A single lysine distinguishes this site on the pyridoxal phosphate homeostasis protein from Pseudomonadota: the one that, in this family, carries the pyridoxal phosphate cofactor.

The target sequence is: MLLKISFQLINSKSVTTINLEENLLRVKKEIERCAVISGRDANSVKLITVSKTRSLEEVEAVVALGQSCLGENTVQDAMTKIPHFSSQDMEWHFIGHLQSKKAGKLPGYFQWIHSIDSIKLAKKLSSALSSHSKNSVLNCLIQVNVSDEATKSGLQLDEVETFLQEVLQYDLPCLRWRGLMTIGVRSNEEKTRHAFSQLRELQQACNKQFHLENFDQLSMGMSGDYCLAIEEGATMVRVGTSIFGERS

The starting design, a minibinder of 66 residues, is: MTKEEAIQEVADYIAEEQPPGARDTVENFLDDVADVERDAGSISREEYEDRLRKALSNFLWDLILE

Co-folded model of the target and the binder:
């Protein structure tokens, strides 16, 4: 009963009429606008179309509209989709929580992971990629918890330095450390901006300390706050609801 | 009814009400809970509770936020 009510809240919003093309165009134009008003190149922000829990037909529709950069939260859901696009030049991002025991399922299917938050996971991914092909590459973002809720996923801000020091010392083949990701906070504009600015400042500090090349990505901002994230330096935004509409 | 049975009934109820893709998020949550229960005898009560809260947080973020 209570879970049925929660489920209804998740799925009951709007939306008897969803126009994917109009929604996608609107989101792309808004991303460009937010970048320009922030003094950035209009094309400086990558849109990751979040396809988790969307049907294959919905994903086929957005791909037909030219979107080839998609984000998935689980391996199982992604595998109902990825094989259907094998003849196309797709970029698949793993953006959900990845259990270390499932690391072996990513090679060959994903080019990016946003959700690395442990040495154990990094080691398992490196091993799995090396076993798949010595030329395997996975672009990796470190997930950071910028909230004051210690039970949320991601490394604490003050743990990222130690994490980087360790993974660089291990020399994990096939992994490329490309930046940071946060889910951020759901709060007022001021707190939301502050959380995003903390991630940017952490990325800059890591670059300075470790002299990293190509550690230049900030994956932050979703349907409700991507313009704020862009103003604070986001290079990737993860948008699902504003494109596909509410889930039925 | 055992705790395991109750958790499974909740998961089945959620999965029945969800789009097919969301079932995988429910299954991952159940898997995380099972891992925490497997380790329960070898971890502190505080760590047990923290891992359960993280499993629930991951479930809610994976299911709801985009």
């Amino acid at each position: 009963m209570l879970l049925k009510i929660s489920f209804q809240l998740i799925n009951s919003k709007s939306v008897t009429t969803i126009n994917l093309e109009e929604n996608l165009l609107r989101v792309k134009k808004e991303i460009e606008r937010c970048a320009v008003i922030s003094g950035r190149d209009a094309n400086s922000v990558k849109l990751i179309t979040v396809s988790k829990t969307r049907s294959l037909e919905e994903v086929e529709a957005v791909v037909a509209l030219g979107q080839s950069c998609l984000g998935e939260n689980t391996v199982q859901d992604a595998m109902t989709k990825i094989p259907h696009f094998s003849s196309q030049d797709m970029e698949w991002h793993f953006i959900g929580h990845l259990q270390s025991k499932k690391a072996g399922k990513l090679p060959g299917y994903f080019q990016w992971i946003h959700s690395i938050d442990s040495i154990k996971l990094a080691k398992k991914l490196s091993s799995a990629l090396s076993s798949h092909s010595k030329n395997s590459v996975l672009n990796c973002l470190i997930q950071v918890n910028v909230s004051d809720e210690a039970t949320k996923s991601g490394l604490q801000l003050d743990e990222v330095e130690t994490f980087l020091q360790e993974v660089l010392q291990y020399d994990l083949p096939c992994l490329r450390w490309r930046g940071l990701m946060t889910i951020g906070v759901r709060s007022n504009e001021e707190k939301t901006r502050h959380a995003f600015s903390q991630l940017r400042e952490l990325q800059q500090a890591c670059n300075k300390q470790f002299h990293l090349e190509n550690f230049d990505q900030l994956s932050m901002g979703m349907s409700g706050d991507y313009c704020l994230a862009i103003e604070e330096g986001a290079t990737m935004v993860r948008v699902g609801t504003s494109i596909f509409g509410e889930r039925s | 009814m055992t705790k395991e049975e109750a958790i499974q009934e909740v998961a089945d109820y959620i999965a029945e009400e969800q789009p097919p893709g969301a079932r995988d998020t429910v299954e991952n949550f159940l898997d995380d809970v099972a891992d925490v229960e497997r380790d329960a005898g070898s971890i502190s009560r505080e760590e047990y509770e923290d891992r359960l809260r993280k499993a629930l947080s991951n479930f809610l973020w994976d299911l709801i936020l985009e």

That lysine is Lys52, in a loop of the target. All structures and binding outcomes described here come from computation, and none has been measured. Each round edits the parent, meaning the best design so far, and is judged against it. Edited residues always belong to the binder, and the partners they contact belong to the target.

## Round 1: Position 61

Changing tryptophan 61 to threonine, in helix 3, is predicted to be highly advantageous. The starting design cannot be placed reliably on the target, whereas the variant docks with Thr61 against Ser153, hydrogen bonding to both its side chain and its backbone. A small hydroxyl-bearing residue probably fits beside this target loop where a bulky indole cannot. The variant becomes the parent.

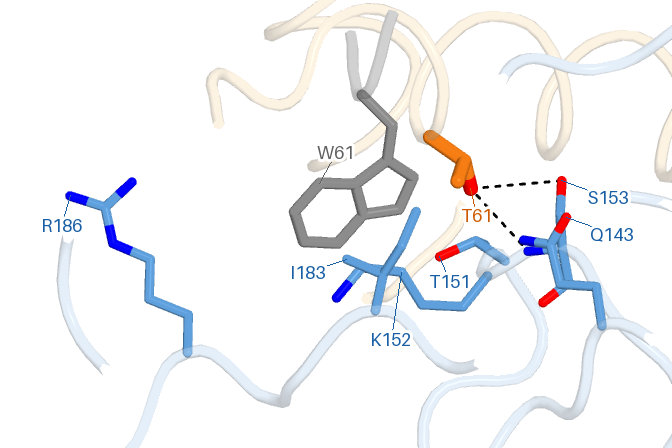
Tryptophan 61 (gray) to threonine (orange), with target residues including Thr151, Ser153 and Ile183 in blue. Throughout, dashed lines are the polar contacts of just the one model drawn; only those that persist from model to model count as bonds in the text.

## Round 2: Positions 28 and 65

With asparagine 28 to leucine in helix 2 and leucine 65 to isoleucine in the C-terminal tail, predicted affinity falls sharply. Asn28 hydrogen bonds to Gln76, Lys102 and, through its backbone, Gln99, while Leu28 merely rests against Thr74. Position 65 makes only glancing contact either way. The lost polar network is the likelier cause, although the edits are not separated. Neither is kept.

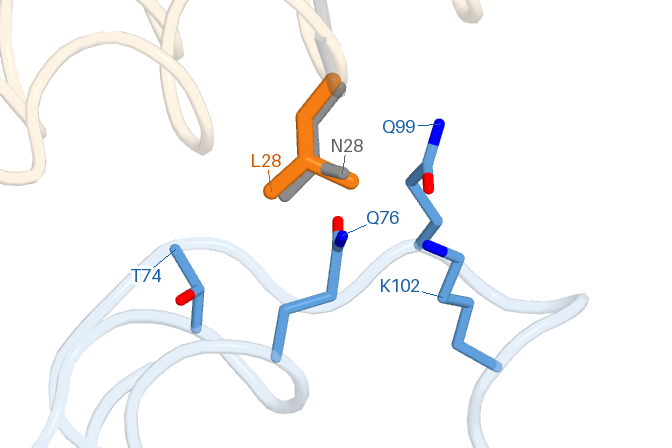
Asparagine 28 to leucine, beside target Thr74, Gln76, Gln99 and Lys102.

## Round 3: Positions 27, 35 and 65

Glutamate 27 to glutamine and aspartate 35 to glutamine, both in helix 2, join leucine 65 to glutamate in a variant predicted to bind more weakly. Position 27 gives up its hydrogen bond to Gln76, and position 35 its salt bridge with Lys101. Glu65 pairs with Arg247 but also approaches Glu246, whose like charge may offset that gain. The parent stands.

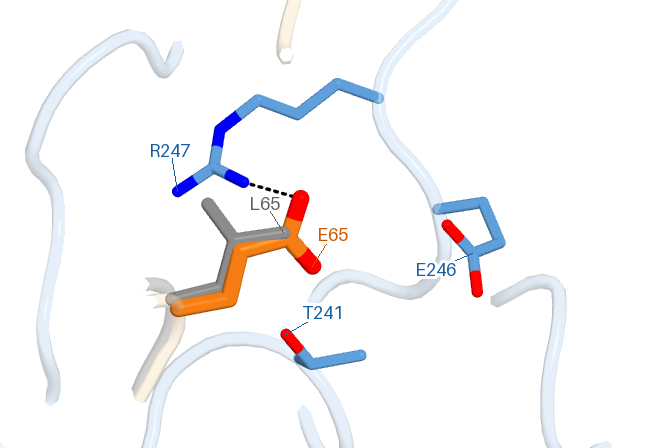
Leucine 65 to glutamate, with target Thr241, Glu246 and Arg247.

## Round 4: Positions 14 and 66

Isoleucine 14 to leucine, in helix 1, and glutamate 66 to tyrosine, at the C-terminus, are together predicted to be severely damaging. Position 14 has no stable contact in either form. Glu66 lies against Val50, Met222 and Arg238, forms a salt bridge with Lys52 and makes backbone hydrogen bonds to Ser223 and Gly240. Tyrosine packs more widely and hydrogen bonds to Arg238, but the salt bridge disappears and its backbone bonds move to Thr241 and Arg247. Extra packing seems a poor exchange for the charge pair, and both edits are dropped.

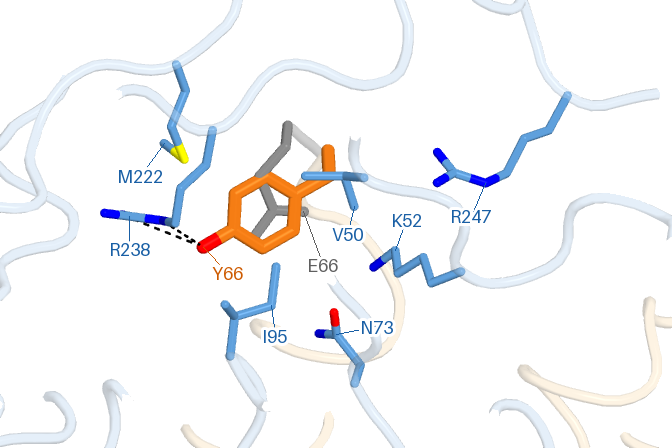
Glutamate 66 to tyrosine, among target Val50, Lys52, Met222 and Arg238.

## Round 5: Positions 32, 35 and 57

A variant combining aspartate 32 to methionine and aspartate 35 to leucine in helix 2 with serine 57 to threonine in helix 3 greatly underperforms in silico. In the parent, Asp32 hydrogen bonds to Gln99, Asp35 pairs with Lys101, and Ser57 bonds to the backbone of Thr151. The variant has no dependable docked structure and is discarded. Placing hydrophobic groups opposite polar partners is a plausible cause, but no single edit can be blamed.

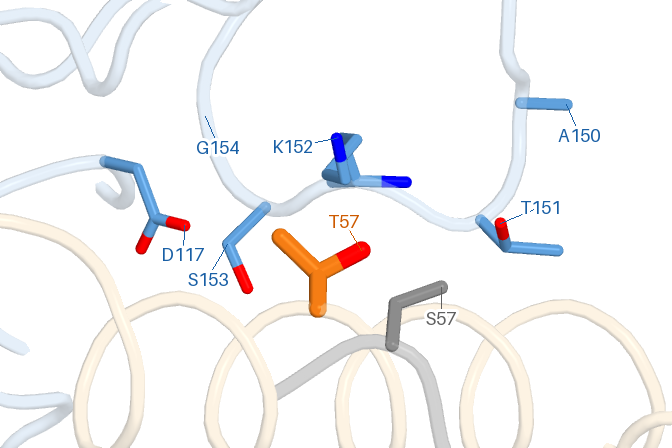
Serine 57 to threonine, with the variant laid onto the parent's pose near target Thr151, Lys152 and Ser153.

## Round 6: Position 65

On its own, leucine 65 to phenylalanine is predicted to be strongly deleterious. Leucine only brushes Met222, Thr241 and Arg247, whereas the ring settles against Arg186 and Met222 and the whole binder shifts. Binder residues Ser57 and Thr61 each lose a hydrogen bond to target Ser153, suggesting that accommodating the ring disturbs helix 3. Leucine stays.

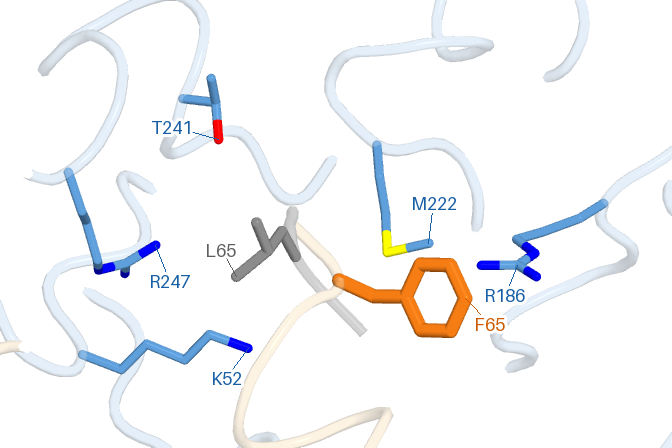
Leucine 65 to phenylalanine, with target Arg186, Met222, Thr241 and Arg247.

## Round 7: Positions 28, 32 and 58

After asparagine 28 to histidine, aspartate 32 to histidine and asparagine 58 to serine, the design is predicted to bind far more weakly. The parent's Asn28 and Asp32 both engage Gln99, while Asn58, on helix 3, hydrogen bonds to His97 and Ser153. No trustworthy placement emerges for the variant, perhaps because polar contacts on two helices are disrupted at once. None of these edits is retained.

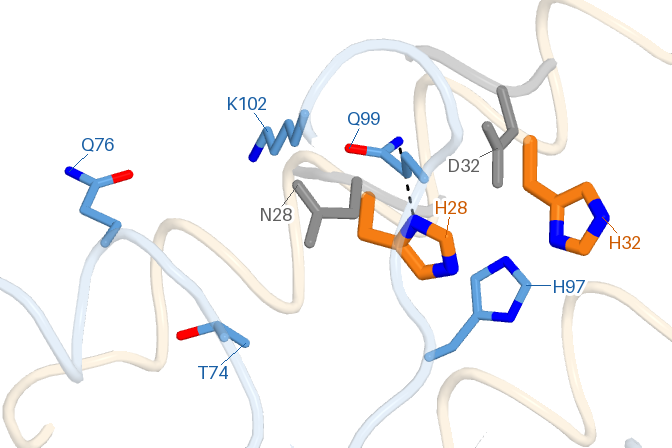
Asparagine 28 and aspartate 32 to histidine, near target Gln76, His97, Gln99 and Lys102.

## Round 8: Positions 28 and 31

Asparagine 28 to aspartate and aspartate 31 to glutamate, both in helix 2, are jointly predicted to be beneficial. Asp28 preserves the contacts with Gln76 and Gln99 and turns the hydrogen bond with Lys102 into a salt bridge. The longer Glu31 lets go of Gln99 but reaches Lys102 as well as Lys101. Better charge pairing with these adjacent lysines probably explains the gain. Both edits enter the parent.

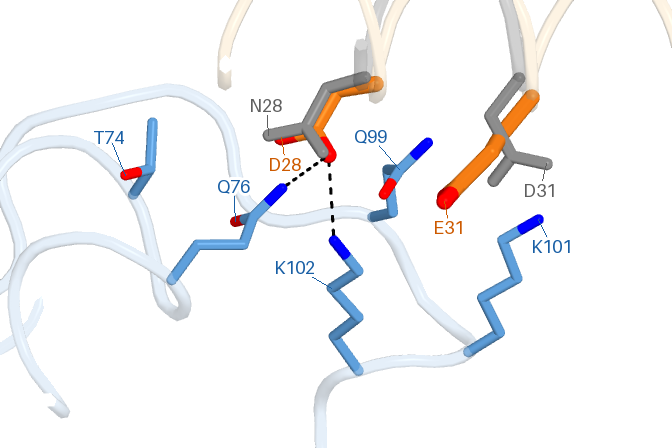
Asparagine 28 to aspartate and aspartate 31 to glutamate, with target Gln99, Lys101 and Lys102.

## Round 9: Positions 27, 35 and 57

The edits are glutamate 27 to lysine, aspartate 35 to phenylalanine and serine 57 to asparagine, and predicted affinity falls steeply. Neither Lys27 nor Phe35 finds a lasting partner, so the salt bridge from position 35 to Lys101 is gone. Asn57 leaves Thr151 for Lys152, and the binder's Asp24 loses hydrogen bonds to Thr74 and Asp77. A less acidic helix 2 may suit the target's lysines poorly. The parent is unchanged.

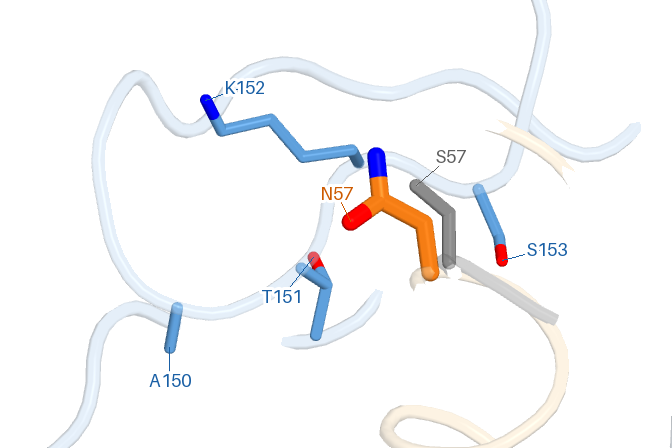
Serine 57 to asparagine, beside target Ala150, Thr151, Lys152 and Ser153.

## Round 10: Position 65

Leucine 65 to aspartate is predicted to be very damaging. Light contact with Met222 and Thr241 gives way to a carboxylate close to Glu246, and repulsion is the likely penalty. The binder's Pro20 also parts from target Arg247. Acidic residues thus appear useful only where the local charge complements them, and this one is not kept.

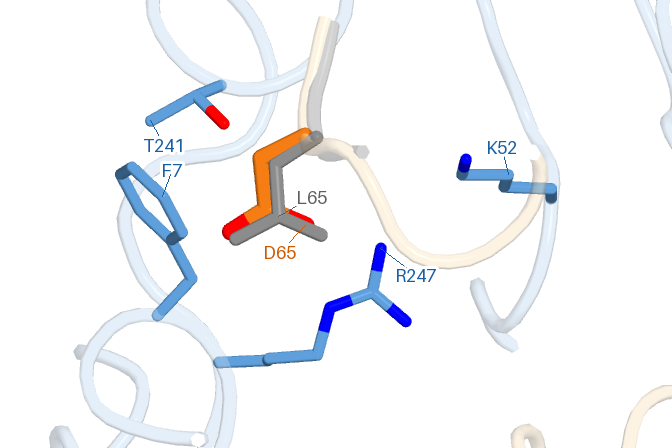
Leucine 65 to aspartate, with target Lys52, Thr241 and Arg247.

## Round 11: Positions 62, 63 and 65

Aspartate 62 to serine and leucine 63 to tyrosine, at the end of helix 3, together with leucine 65 to methionine, give a design predicted to bind much more weakly. Asp62 lies against Gly96 and His97 and hydrogen bonds to the His97 backbone, whereas serine retains only a backbone bond to Lys52. Positions 63 and 65 remain marginal, which points to position 62 without isolating it. All three edits are set aside.

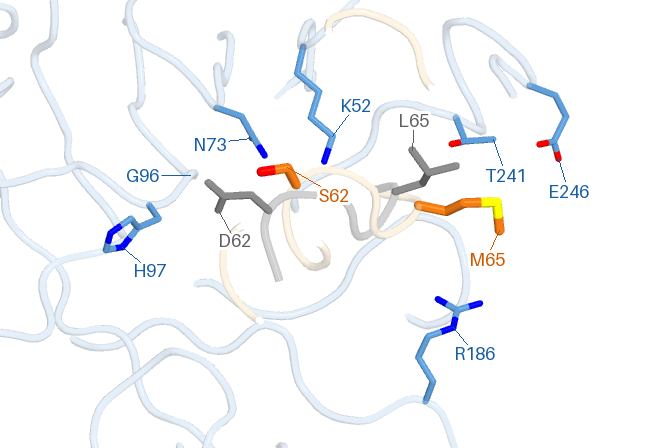
Aspartate 62 to serine and leucine 65 to methionine, near target Lys52, Gly96, His97 and Thr241.

## Round 12: Positions 28 and 66

Pairing aspartate 28 to asparagine with glutamate 66 to tyrosine is predicted to be highly deleterious. Each edit removes a salt bridge: Asn28 only hydrogen bonds to Lys102, and Tyr66 only packs against Lys52, also abandoning the backbone link to Ser223. As in round 4, tyrosine has a companion edit, but the two results together suggest that the terminal glutamate matters. The parent keeps both acids.

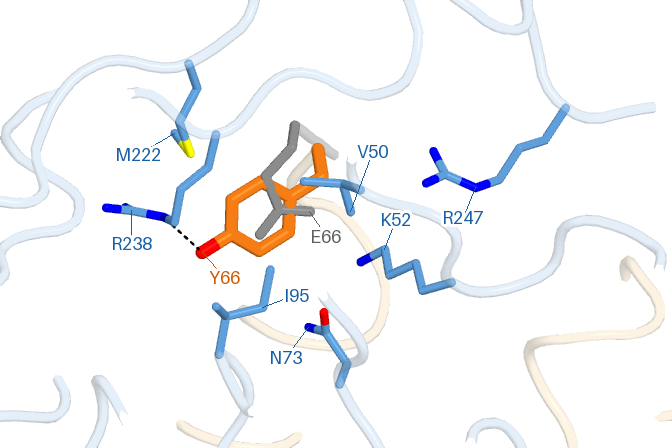
Glutamate 66 to tyrosine, with target Val50, Lys52, Ile95 and Arg238.

## Round 13: Position 20

With proline 20 to glutamine, in the loop before helix 2, the design underperforms in silico by a wide margin. Proline rests on Arg247, while glutamine makes no persistent contact, and the binder's Asp24 loses its hydrogen bond to Thr74. Beyond its own packing, the rigid ring may help position the start of helix 2. Proline is retained.

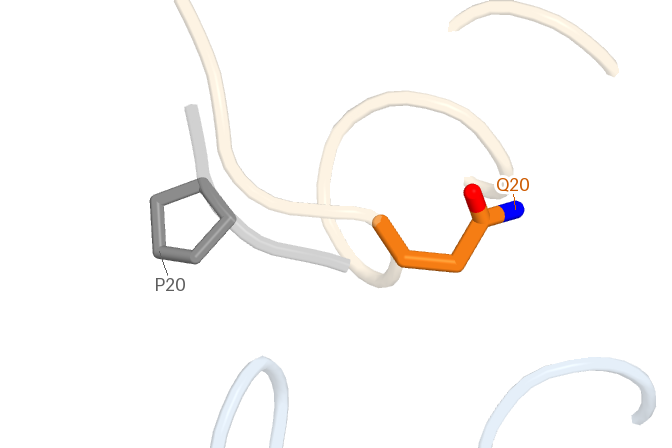
Proline 20 to glutamine, with the parent laid onto the variant's pose and no target residue near enough to draw.

## Round 14: Position 21

Glycine 21 to glutamine, in the same loop, makes predicted affinity fall. Glycine scarcely reaches Thr53, whereas glutamine packs against both Thr53 and Arg247. However, the binder's Pro20 loses Arg247, and Asp24 loses its hydrogen bond to Thr74. The new side chain seems to gain contacts at its neighbors' expense, and it is not carried forward.

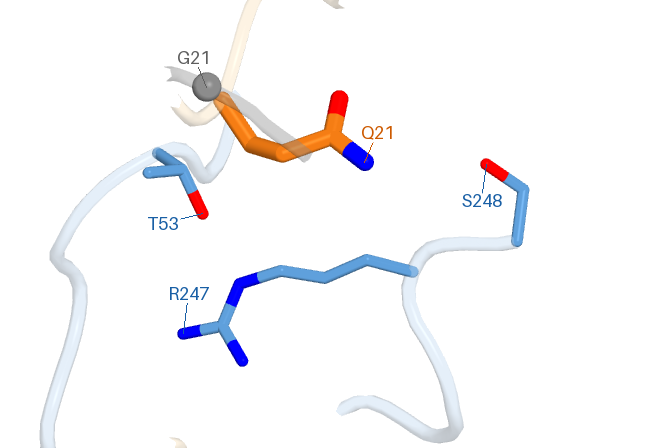
Glycine 21 to glutamine, beside target Thr53, Arg247 and Ser248.

## Round 15: Positions 31, 57 and 63

Glutamate 31 to aspartate, serine 57 to alanine and leucine 63 to glutamine yield a design predicted to bind more tightly. Asp31 keeps Lys101 and trades Lys102 for a hydrogen bond to Gln99. Ala57 forgoes serine's hydrogen bonds but sits against Thr151 and Lys152, while Gln63, like leucine, only grazes Lys52. Elsewhere, the binder's Leu60 meets Thr151 and its Glu66 meets Val239. Alanine may let helix 3 seat better, although the credit cannot be divided. This variant becomes the parent.

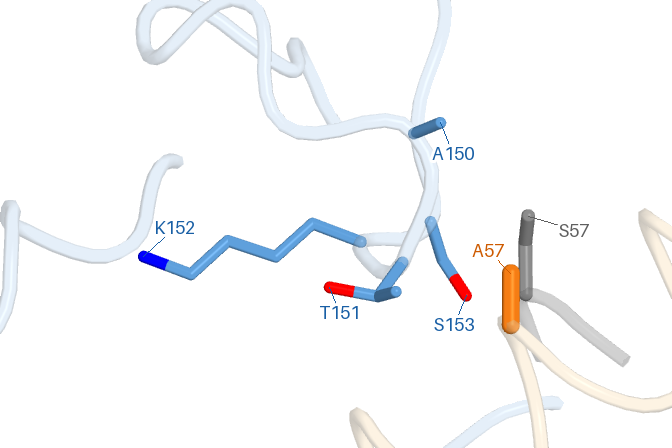
Serine 57 to alanine, with target Ala150, Thr151, Lys152 and Ser153.

## Round 16: Positions 7 and 57

Isoleucine 7 to methionine, in helix 1, combined with alanine 57 to serine, is predicted to be deleterious. Neither residue at position 7 engages the target steadily. Ser57 hydrogen bonds to Ala150 and Ser153 but no longer packs against Lys152, and the binder's Glu66 loses Val239. This supports a preference for alanine, though methionine could also affect the binder's own fold. Neither edit is adopted.

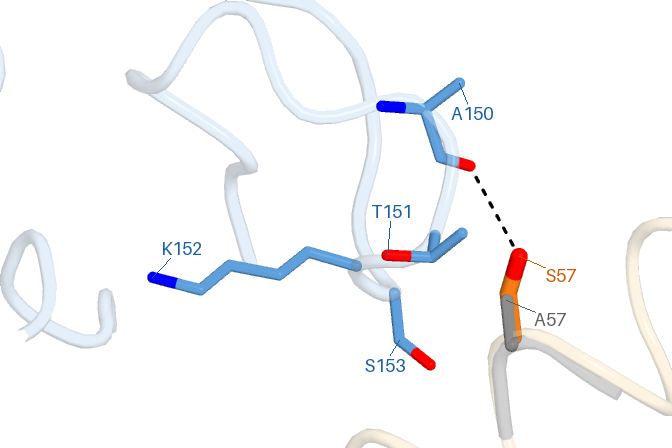
Alanine 57 to serine, with target Ala150, Thr151, Lys152 and Ser153.

## What the target asks of a binder

The best design comes from round 15 and far outperforms the start in silico, differing from it by Asp28, Ala57, Thr61 and Gln63.

Its sequence is: MTKEEAIQEVADYIAEEQPPGARDTVEDFLDDVADVERDAGSISREEYEDRLRKALANFLTDQILE

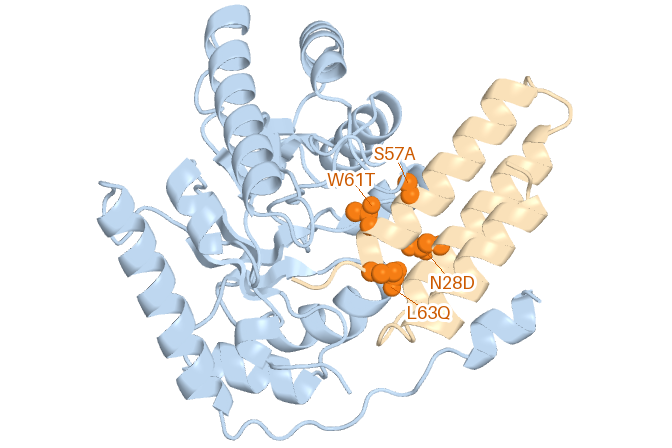
The whole final complex, with the target pale blue, the binder pale orange and side chains that differ from the start as orange spheres.

The predictions favor an acidic face on helix 2. Binder residues Asp28, Asp31 and Asp35 pair with target Lys101 or Lys102, Asp32 bonds to Gln99, and Asp24 engages Thr74, Gln76 and Asp77. The preceding binder loop does best with Pro20 and Gly21.

On helix 3, they favor compact residues against the target loop from Thr151 to Ser153: threonine at 61, the one gain traced to a single edit, and probably alanine at 57. The binder's Asn58 and Asp62 add hydrogen bonds around His97. In the tail, Ile64 packs against Ile183 and Met222, Glu66 supplies the counter-charge to Lys52, and Leu65 rests on Arg247.

The predictions argue against tryptophan at binder position 61, phenylalanine or an acid at 65, and hydrophobic replacements on the polar face of helix 2. They also discourage larger side chains that add packing at the cost of established salt bridges and hydrogen bonds.